Scientist: The target is an RNA-guided endonuclease of the InsQ/TnpB family, from Campylobacterales.

Target sequence: MLLTYKYKLYKSKKTKHIDELINIACSIYNHCIALHKRYYKLYGKSLNKLKLQKHITKLKKLEKCKQWNNLGSQAIQQITERIDNAYKKFFKRLGGLPSFKKRIKYKSFTLKGSVGYKIKDNIISLNGYDYKFSKNQVIKANDKIKTITIKRDNLGSFYICVSLETNAKNRITTGKSVGIDFGLKTFLTLSDNTTINSPLIYLKSLKELKAKQRKLSS

Starting minibinder sequence: NERLDEIAERYDELLEKAEEKFREIAEESGDLDDEELEDLLAVELYDLMMDLMDEVFDEIDDFDEFFEELFDEFFDVMDEVLKEYRRDR

Computed backbone of the complex, before any changes:
């Protein structure tokens, strides 16, 4: 049985480093979108997950991208996997075209399994820092952690979402605990279906006018 | 129409800034092969686009289609620079 618990991190000076990690995840995400778009433009084919991951691994070695290593390979693999799944859904007409995301709209990264973090009591350790979180729900020693998702909200708060595999007969609640279902699917369905209107039409017209101006002035 | 002129001028400045940066990187990277140079320029293009998204377009919600059009223009500029500095190998 899969259960998901959401814990709020206590605010501290250290939580700025979580912001930095989520911003790195956003950078990697948008670069993956760019690579996919360029690959399709050049070859008429979808860029598969293995090639995408290979490319990111190569780029992590560039001096410009060395900070990407702070996020860790598990989180990077989750980014590439989610993008691959989003494009598969798009080609099956089950979702919208994956698109670039502003930093302020990029909210989370995910660690799968037990690599890249450590949880002890009410402290999560990742990337060299310890973060305290609320104690209102206890993770049992015999529960198997499947994923950890680190999230920020619009108000500057940070959360960890822990997905556990447990036996239904051994489920233990601590009072007001509820099984909050944060389907991991929602991360990639946040592409806004709101029509982006006037600015795009406006700027396309300006682009055409500027192209004509360049031609005339040369 | 005053706002249109302002946006058009900003757009041209962004393209010129991108071209200058790509040429600088290409000139400084003479020991990279064509694939390595393309990878490096693509990273710089994306970083420029991310900064522009946060700095210039922060006030415009859900600007995804415009951003993708601008991105295509930046790739066209990058491709022109790569064509000029392409190695014979």
């Amino acid at each position: 049985m899969l259960l998901t618990y959401k814990y709020k991190l206590y605010k501290s000076k250290k939580t700025k480093h979580i912001d930095e990690l989520i911003n790195i995840a956003c950078s990697i995400y948008n670069h993956c979108i760019a690579l996919h778009k360029r690959y399709y433009k050049l070859y008429g084919k979808s860029l598969n997950k293995l090639k995408l991951q290979k490319h990111i691994t190569k780029l992590k070695k560039l001096e410009k991208c060395k900070q990407w290593n702070n996020l860790g390979s598990q989180a990077i693999q989750q980014i590439t996997e989610r993008i691959d799944n989003a494009y598969k859904k798009f080609f099956k007409r089950l979702g919208g075209l994956p698109s670039f995301k502003k930093r302020i709209k990029y909210k989370s990264f995910t660690l799968k399994g037990s690599v890249g973090y450590k949880i002890k009591d009410n402290i999560i350790s990742l990337n060299g820092y310890d973060y305290k979180f609320s104690k209102n729900q206890v993770i049992k020693a015999n529960d198997k952690i499947k994923t950890i998702t680190i999230k920020r909200d619009n108000l500057g708060s940070f959360y960890i979402c822990v997905s556990l595999e447990t036996n239904a007969k051994n489920r233990i609640t601590t009072g007001k605990s509820v099984g909050i279902d944060f389907g991991l699917k929602t991360f990639l369905t946040l592409s806004d279906n709101t029509t982006i209107n006037s600015p795009l039409i406006y700027l396309k017209s300006l682009k055409e006018l500027k192209a004509k101006q360049r031609k005339l002035s040369s | 129409n005053e706002r249109l002129d302002e946006i058009a001028e900003r757009y041209d400045e962004l393209l010129e800034k991108a071209e200058e940066k790509f040429r600088e990187i290409a000139e400084e990277s003479g020991d990279l092969d064509d694939e390595e140079l393309e990878d490096l320029l693509a990273v710089e293009l994306y970083d420029l686009m991310m900064d522009l998204m946060d700095e210039v377009f922060d006030e415009i919600d859900d600007f995804d289609e415009f951003f993708e059009e601008l991105f295509d223009e930046f790739f066209d500029v990058m491709d022109e620079v790569l064509k000029e500095y392409r190695r014979d190998r």

All structures and binding changes here are computed predictions, with nothing measured in the lab.

What happens with D61E and F75Y, both in the binder's third helix? Asp61 has no lasting contact with the target, while Phe75 rests against the target's Arg38.

Colleague: Predicted binding is essentially unchanged. Glu61 only grazes the target's Thr194 and Ile196, and Tyr75 keeps the Arg38 contact, so its hydroxyl seems to add little. The starting design remains the running best.

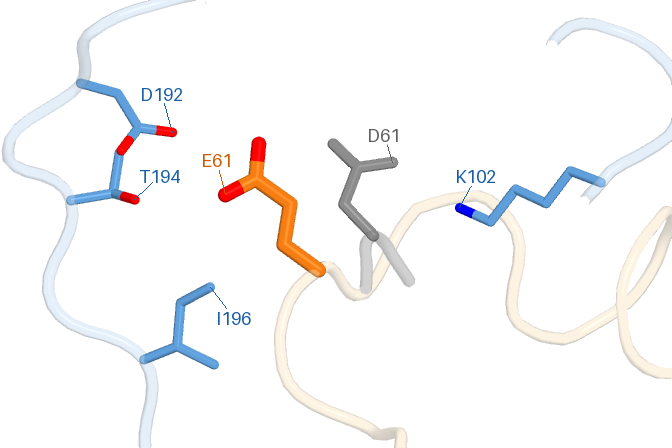
D61E near the target's Lys102, Asp192, Thr194 and Ile196, with the old side chain in gray, the new one in orange and target residues in blue. Each close-up shows one of several predicted models, with close polar atoms joined by dashes; the description keeps to bonds found in a majority of the models.

Scientist: What about F66D with F71W, in the same helix? Phe66 touches the target's Leu200 and Leu203, and Phe71 meets its Ala34, Lys37 and Phe100.

Colleague: The pair is expected neither to help nor to hurt, and isn't kept. Asp66 retains Leu200, while Trp71 retains Ala34 and Phe100. Contacts come and go elsewhere, and the gains may offset the losses.

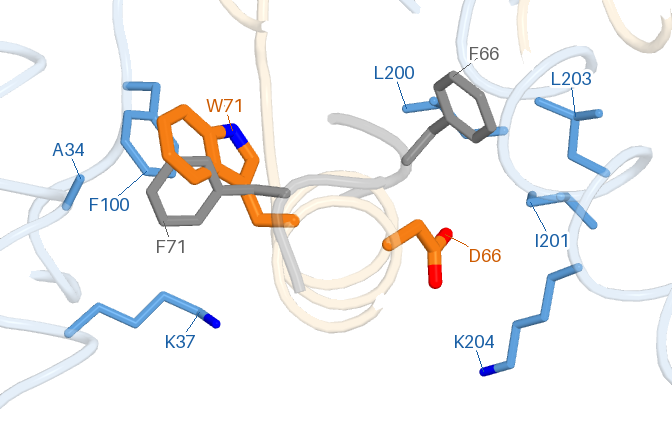
F66D and F71W with the target's Ala34, Lys37, Phe100, Leu200 and Leu203.

Scientist: Suppose F66L comes with D62E and E44L. Phe66 lies on those same leucines, Asp62 brushes the target's Thr194, and Glu44, in the second helix, forms a salt bridge with its Lys64.

Colleague: That design is predicted to bind more weakly, and its placement is too uncertain to read contacts from. Leucine cannot pair with lysine's charge, which may matter, but the three changes can't be separated.

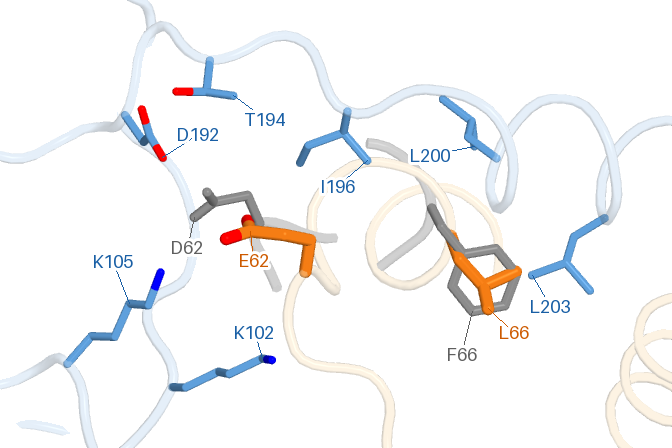
D62E and F66L laid onto the earlier pose, near the target's Thr194, Leu200 and Leu203.

Scientist: How does L15I fare? Leu15, in the first helix, just reaches the target's Arg214.

Colleague: It makes no clear difference to predicted binding. Ile15 has no persistent target contact, which suggests this position contributes little with either side chain.

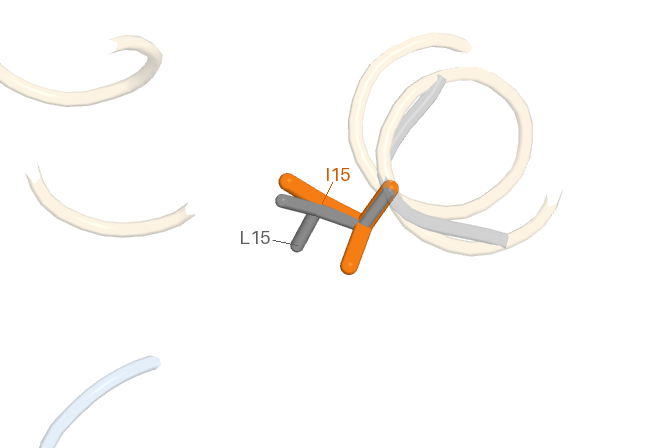
L15I with the old binder laid onto the new pose and no target residue close enough to draw.

Scientist: And V43L? Val43, in the second helix, nestles among the target's His31, Leu59, Lys64 and Cys65.

Colleague: The change is predicted to impair binding, and no reliable pose emerges. Leucine is just as nonpolar but reaches farther, so I infer that this spot suits valine's compact shape. The starting design is still the running best.

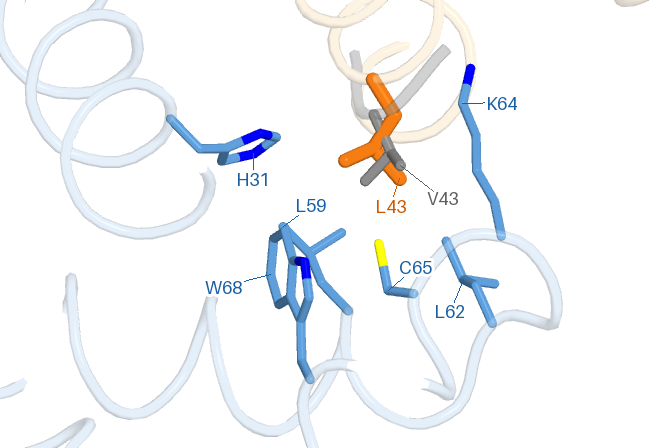
V43L among the target's His31, Leu59, Lys64 and Cys65.

Scientist: What does L4W do? Leu4, near the start of the first helix, leans on the target's Tyr202.

Colleague: Predicted binding stays about level, so the change isn't kept. The binder repositions and Trp4 meets the target's Pro199 instead, apparently trading one nonpolar contact for another.

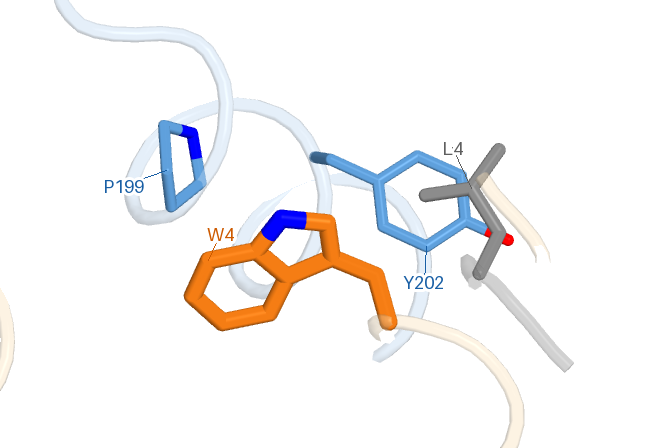
L4W beside the target's Pro199 and Tyr202, with the old binder laid onto the new pose.

Scientist: Now take L4Q, V43Y and D64R. Leu4 and Val43 sit as before, and the binder's Asp64, in the third helix, hydrogen-bonds to the target's Ser99.

Colleague: Together they are expected to hurt binding, and the pose is unresolved. Crowding by Tyr43 would fit the leucine result, though a polar residue at 4 or the charge reversal at 64 could also contribute.

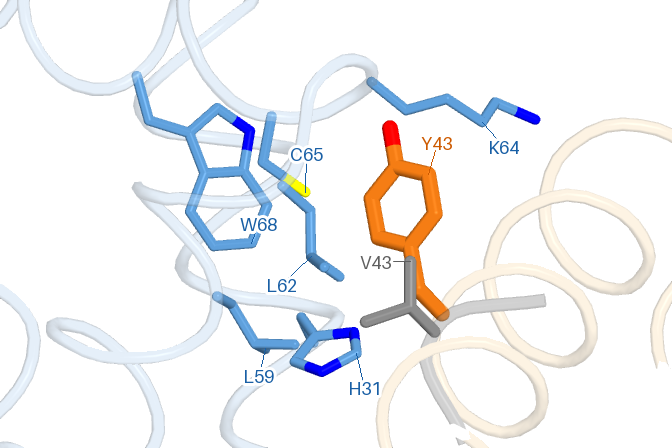
V43Y among the target's His31, Leu59, Lys64 and Cys65.

Scientist: What about E9K in the first helix? Glu9 has no regular partner on the target.

Colleague: No real change in binding is predicted. Lys9 has no partner either, so the charge here probably matters little.

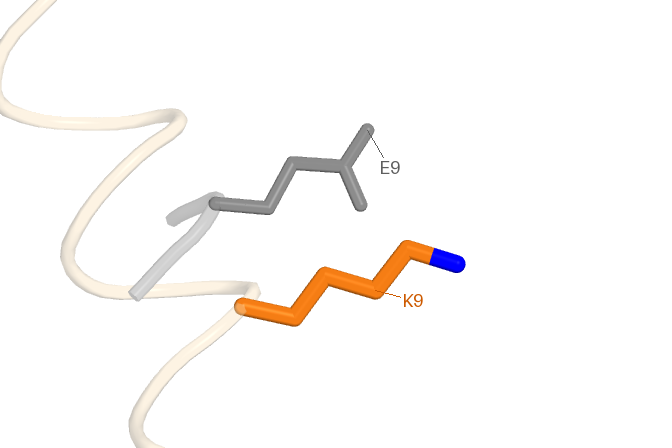
E9K, with no target residue near enough to show.

Scientist: And L40I with F63Y? Leu40, in the second helix, skims the target's Leu62, while Phe63, in the third, makes no stable target contact.

Colleague: Predicted binding is much the same. Ile40 still only skims Leu62 and Tyr63 stays unengaged, as one might expect of conservative swaps at the margins. The running best is still the starting design.

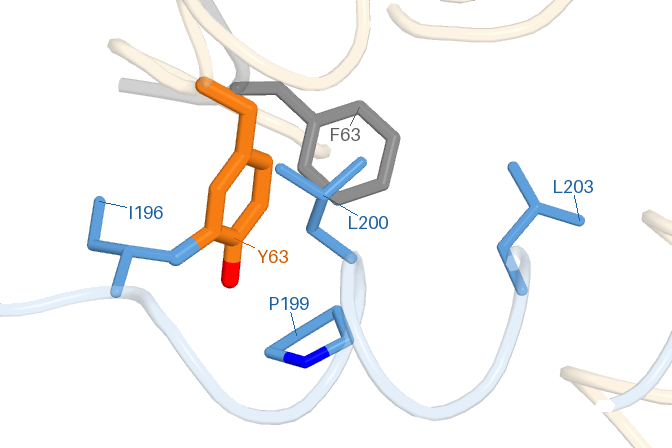
F63Y near the target's Ile196, Pro199, Leu200 and Leu203.

Scientist: How about Y46M in the second helix? Tyr46 hydrogen-bonds to the backbone of the target's Ser27 and lies against Ser27, Asn30 and His31.

Colleague: It is predicted to strengthen binding, and this design becomes the running best. Met46 gives up Ser27, keeps Asn30 and His31, and reaches the target's Ala34 and Phe100. The binder shifts, bringing its first helix against the target's Leu190 and Thr194. A flexible, nonpolar chain probably fits the Ala34 and Phe100 patch better than a rigid ring, even at the cost of a hydrogen bond.

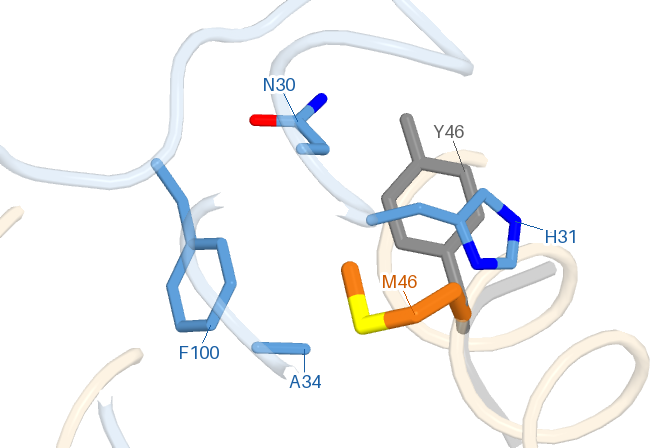
Y46M with the target's Asn30, His31, Ala34 and Phe100, the old binder laid onto the new pose.

Scientist: Then what does M46S do, replacing the methionine that touches those residues?

Colleague: Serine is predicted to weaken binding, so Met46 stays. Ser46 hydrogen-bonds to the target's His31 but no longer touches Asn30, Ala34 or Phe100. As with tyrosine, a hydrogen bond seems to be worth less here than covering the nonpolar patch.

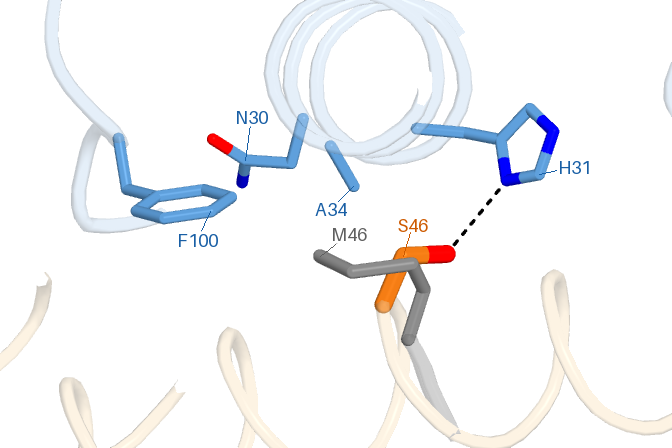
M46S beside the target's Asn30, His31, Ala34 and Phe100.

Scientist: Consider K21M, V43N and E65Y. Lys21, in the first helix, has no sustained target contact. Val43 occupies its niche by the target's His31 and Leu59, and Glu65, in the third helix, touches its Leu200.

Colleague: This design is predicted to bind far more weakly, with no trustworthy pose. Asparagine brings a polar amide to a largely nonpolar niche. Every replacement of Val43 so far accompanies a predicted loss, but only V43L isolates the position.

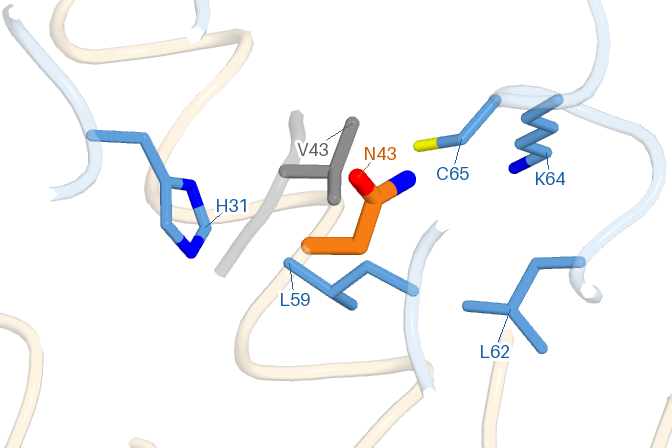
V43N among the target's His31, Leu59, Lys64 and Cys65.

Scientist: What about M50Q, D58E and I60S? Met50, in the second helix, contacts the target's Cys26, Ser27, Asn30 and Arg103. In the following loop, Asp58 grazes the target's Lys102 and Ile60 rests on its Pro199.

Colleague: The combination is predicted to boost binding, and all three changes join Met46 in the running best. Gln50 hydrogen-bonds to the target's Asn30 and the backbone of Lys101 while still touching Arg103. Glu58 grazes Lys102, and Ser60 lets go of the target.

As the pose shifts, the first helix leaves Leu190 and Thr194, and the binder's Asp54 gains a hydrogen bond to the backbone of Arg103. Glutamine's amide plausibly suits these polar surroundings, though the loop changes may share the credit.

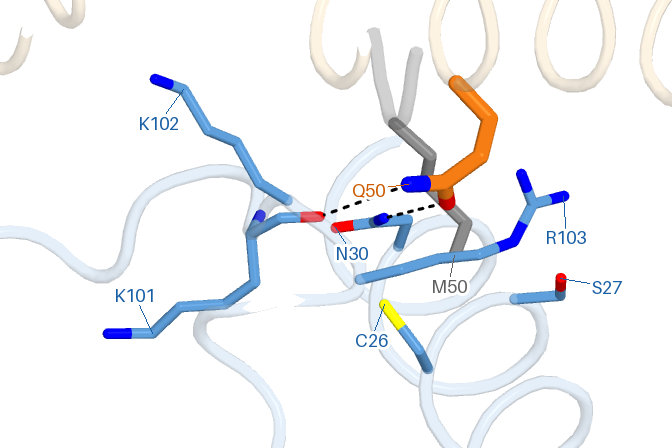
M50Q with the target's Cys26, Ser27, Asn30, Lys101 and Arg103.

Scientist: How do M53W, D54S and D76S fare? In the second helix, Met53 touches the target's Phe100, and Asp54 holds Arg103 by a salt bridge and that backbone hydrogen bond. Asp76, in the third, pairs with the target's Lys41.

Colleague: They are predicted to diminish binding sharply. In an altered pose, Trp53 lies against the target's Lys102, Ser54 hardly reaches Arg103, and Ser76 loses its partner. The binder's Gln50 also loses its bond to Lys101. Removing acids that face positive residues is a likely cause, although the bulky tryptophan could contribute.

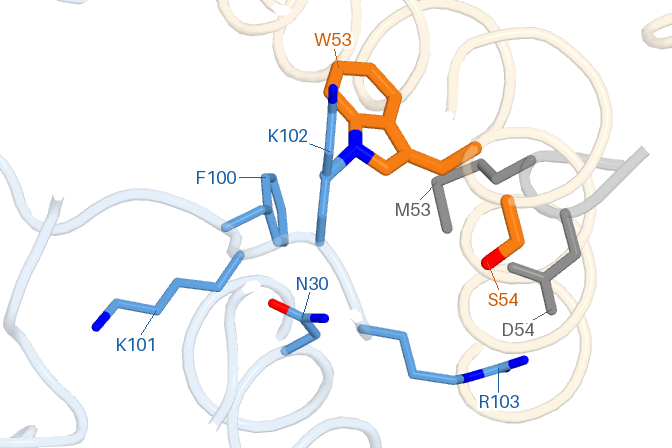
M53W and D54S near the target's Asn30, Phe100, Lys101, Lys102 and Arg103.

Scientist: And A8L in the first helix? In the running best, Ala8 has no consistent target contact.

Colleague: Binding is predicted to hold steady, so alanine stays. Leu8 reaches the target's Tyr202 as the binder shifts, but the added contact brings no evident benefit.

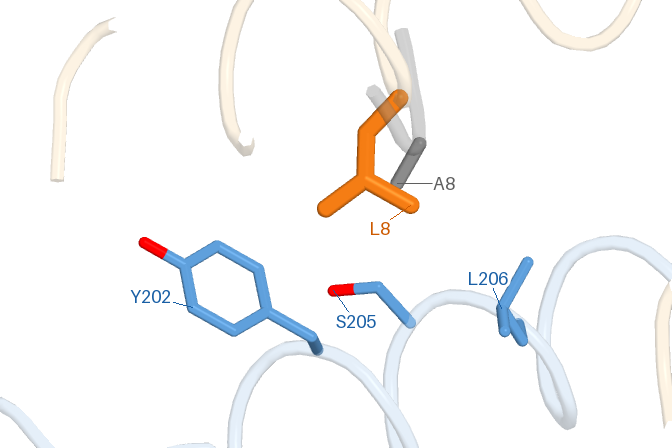
A8L near the target's Tyr202, Ser205 and Leu206, with the old binder laid onto the new pose.

Scientist: What about F67Y in the third helix? Phe67 now makes only glancing contact with the target's Phe100.

Colleague: The change is expected to hurt binding and isn't kept. Tyr67 touches Phe100 just as lightly, and the shifted binder even gains contacts elsewhere. The contacts don't explain this result.

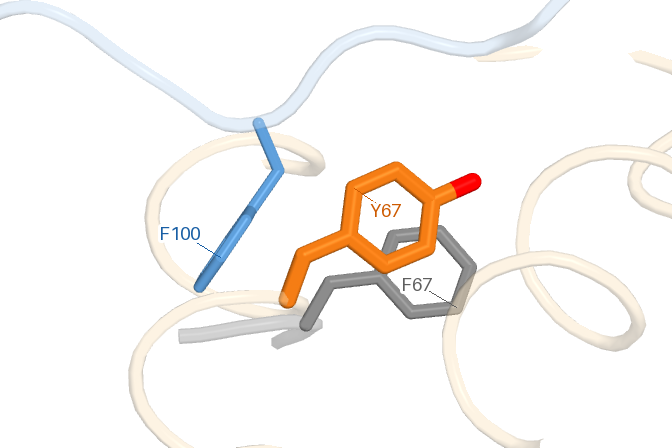
F67Y beside the target's Phe100, with the old binder laid onto the new pose.

Scientist: Take E38Y with D54W, both in the second helix. The binder's Glu38 forms a salt bridge with the target's Arg38, and Asp54 holds Arg103 as before.

Colleague: The pair is predicted to impair binding severely. Each ring lies against its arginine, but the salt bridges are gone, as is the backbone bond at 54. The pose moves, and the binder's Gln50 loses its hydrogen bonds. Aromatic contact seems a poor substitute for charge pairing here. Both designs lacking Asp54 show large predicted losses, though neither changes it alone.

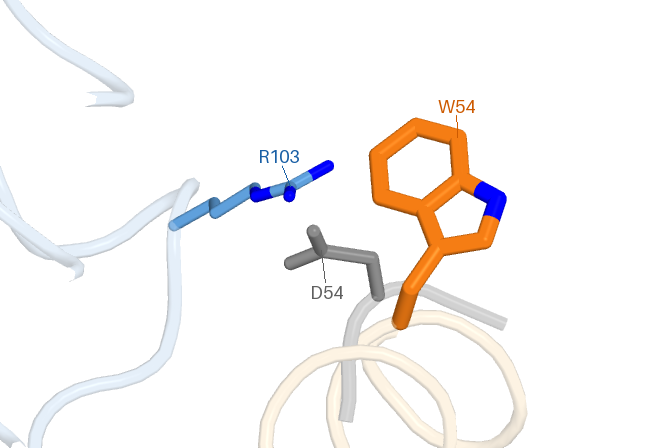
D54W beside the target's Arg103, with the old binder laid onto the new pose.

Scientist: What happens with F63I and F75M in the third helix? Phe63 still has no lasting target contact, and Phe75 rests on the target's Arg38.

Colleague: This design is predicted to bind more tightly and becomes the running best. Ile63 stays off the target, while Met75 touches both Arg38 and Lys41. Elsewhere, the binder gains contacts with the target's Tyr202, Leu203 and Leu206. Methionine may follow the nonpolar stems of arginine and lysine better than phenylalanine or tyrosine can, but Ile63 could also help indirectly.

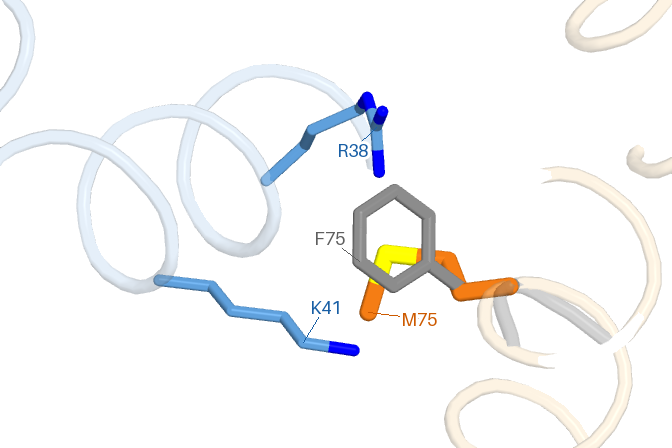
F75M with the target's Arg38 and Lys41, the old binder laid onto the new pose.

Scientist: Which design is best overall?

Colleague: That one, carrying Y46M, M50Q, D58E, I60S, F63I and F75M. It is predicted to bind far more tightly than the starting design, and its interface is modelled with confidence.

Final sequence: NERLDEIAERYDELLEKAEEKFREIAEESGDLDDEELEDLLAVELMDLMQDLMDEVFEESDDIDEFFEELFDEFMDVMDEVLKEYRRDR

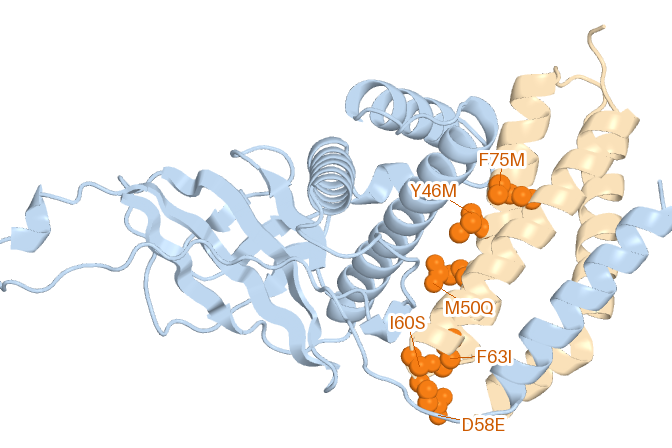
The whole final complex, with the target in pale blue, the binder in pale orange and the side chains that differ from the start as orange spheres.

Scientist: So what does this target want from a binder?

Colleague: The predictions favor a nonpolar center ringed by acids, mostly on the binder's second and third helices. Compact Val43 fits by the target's His31, Lys64 and Cys65. Flexible Met46 covers its Ala34 and Phe100, with the binder's Met49, Met53 and Phe71 also gathering on Phe100.

The favored design also has an amide at 50, bonding to the target's Asn30 and Lys101 backbone, and methionine at 75 along its Arg38 and Lys41, though both arrive with other changes. Among the binder's acids, Asp54 pairs with Arg103, Glu38 and Asp79 with Arg38, Asp76 with Lys41, and Glu44 and Asp47 with Lys64.

The predictions argue against larger or polar residues at 43, serine or tyrosine at 46, tyrosine at 67, and combinations that remove the acids at 38, 44, 54 or 76. Extra bulk at 4 or 8 in the first helix brings no predicted gain.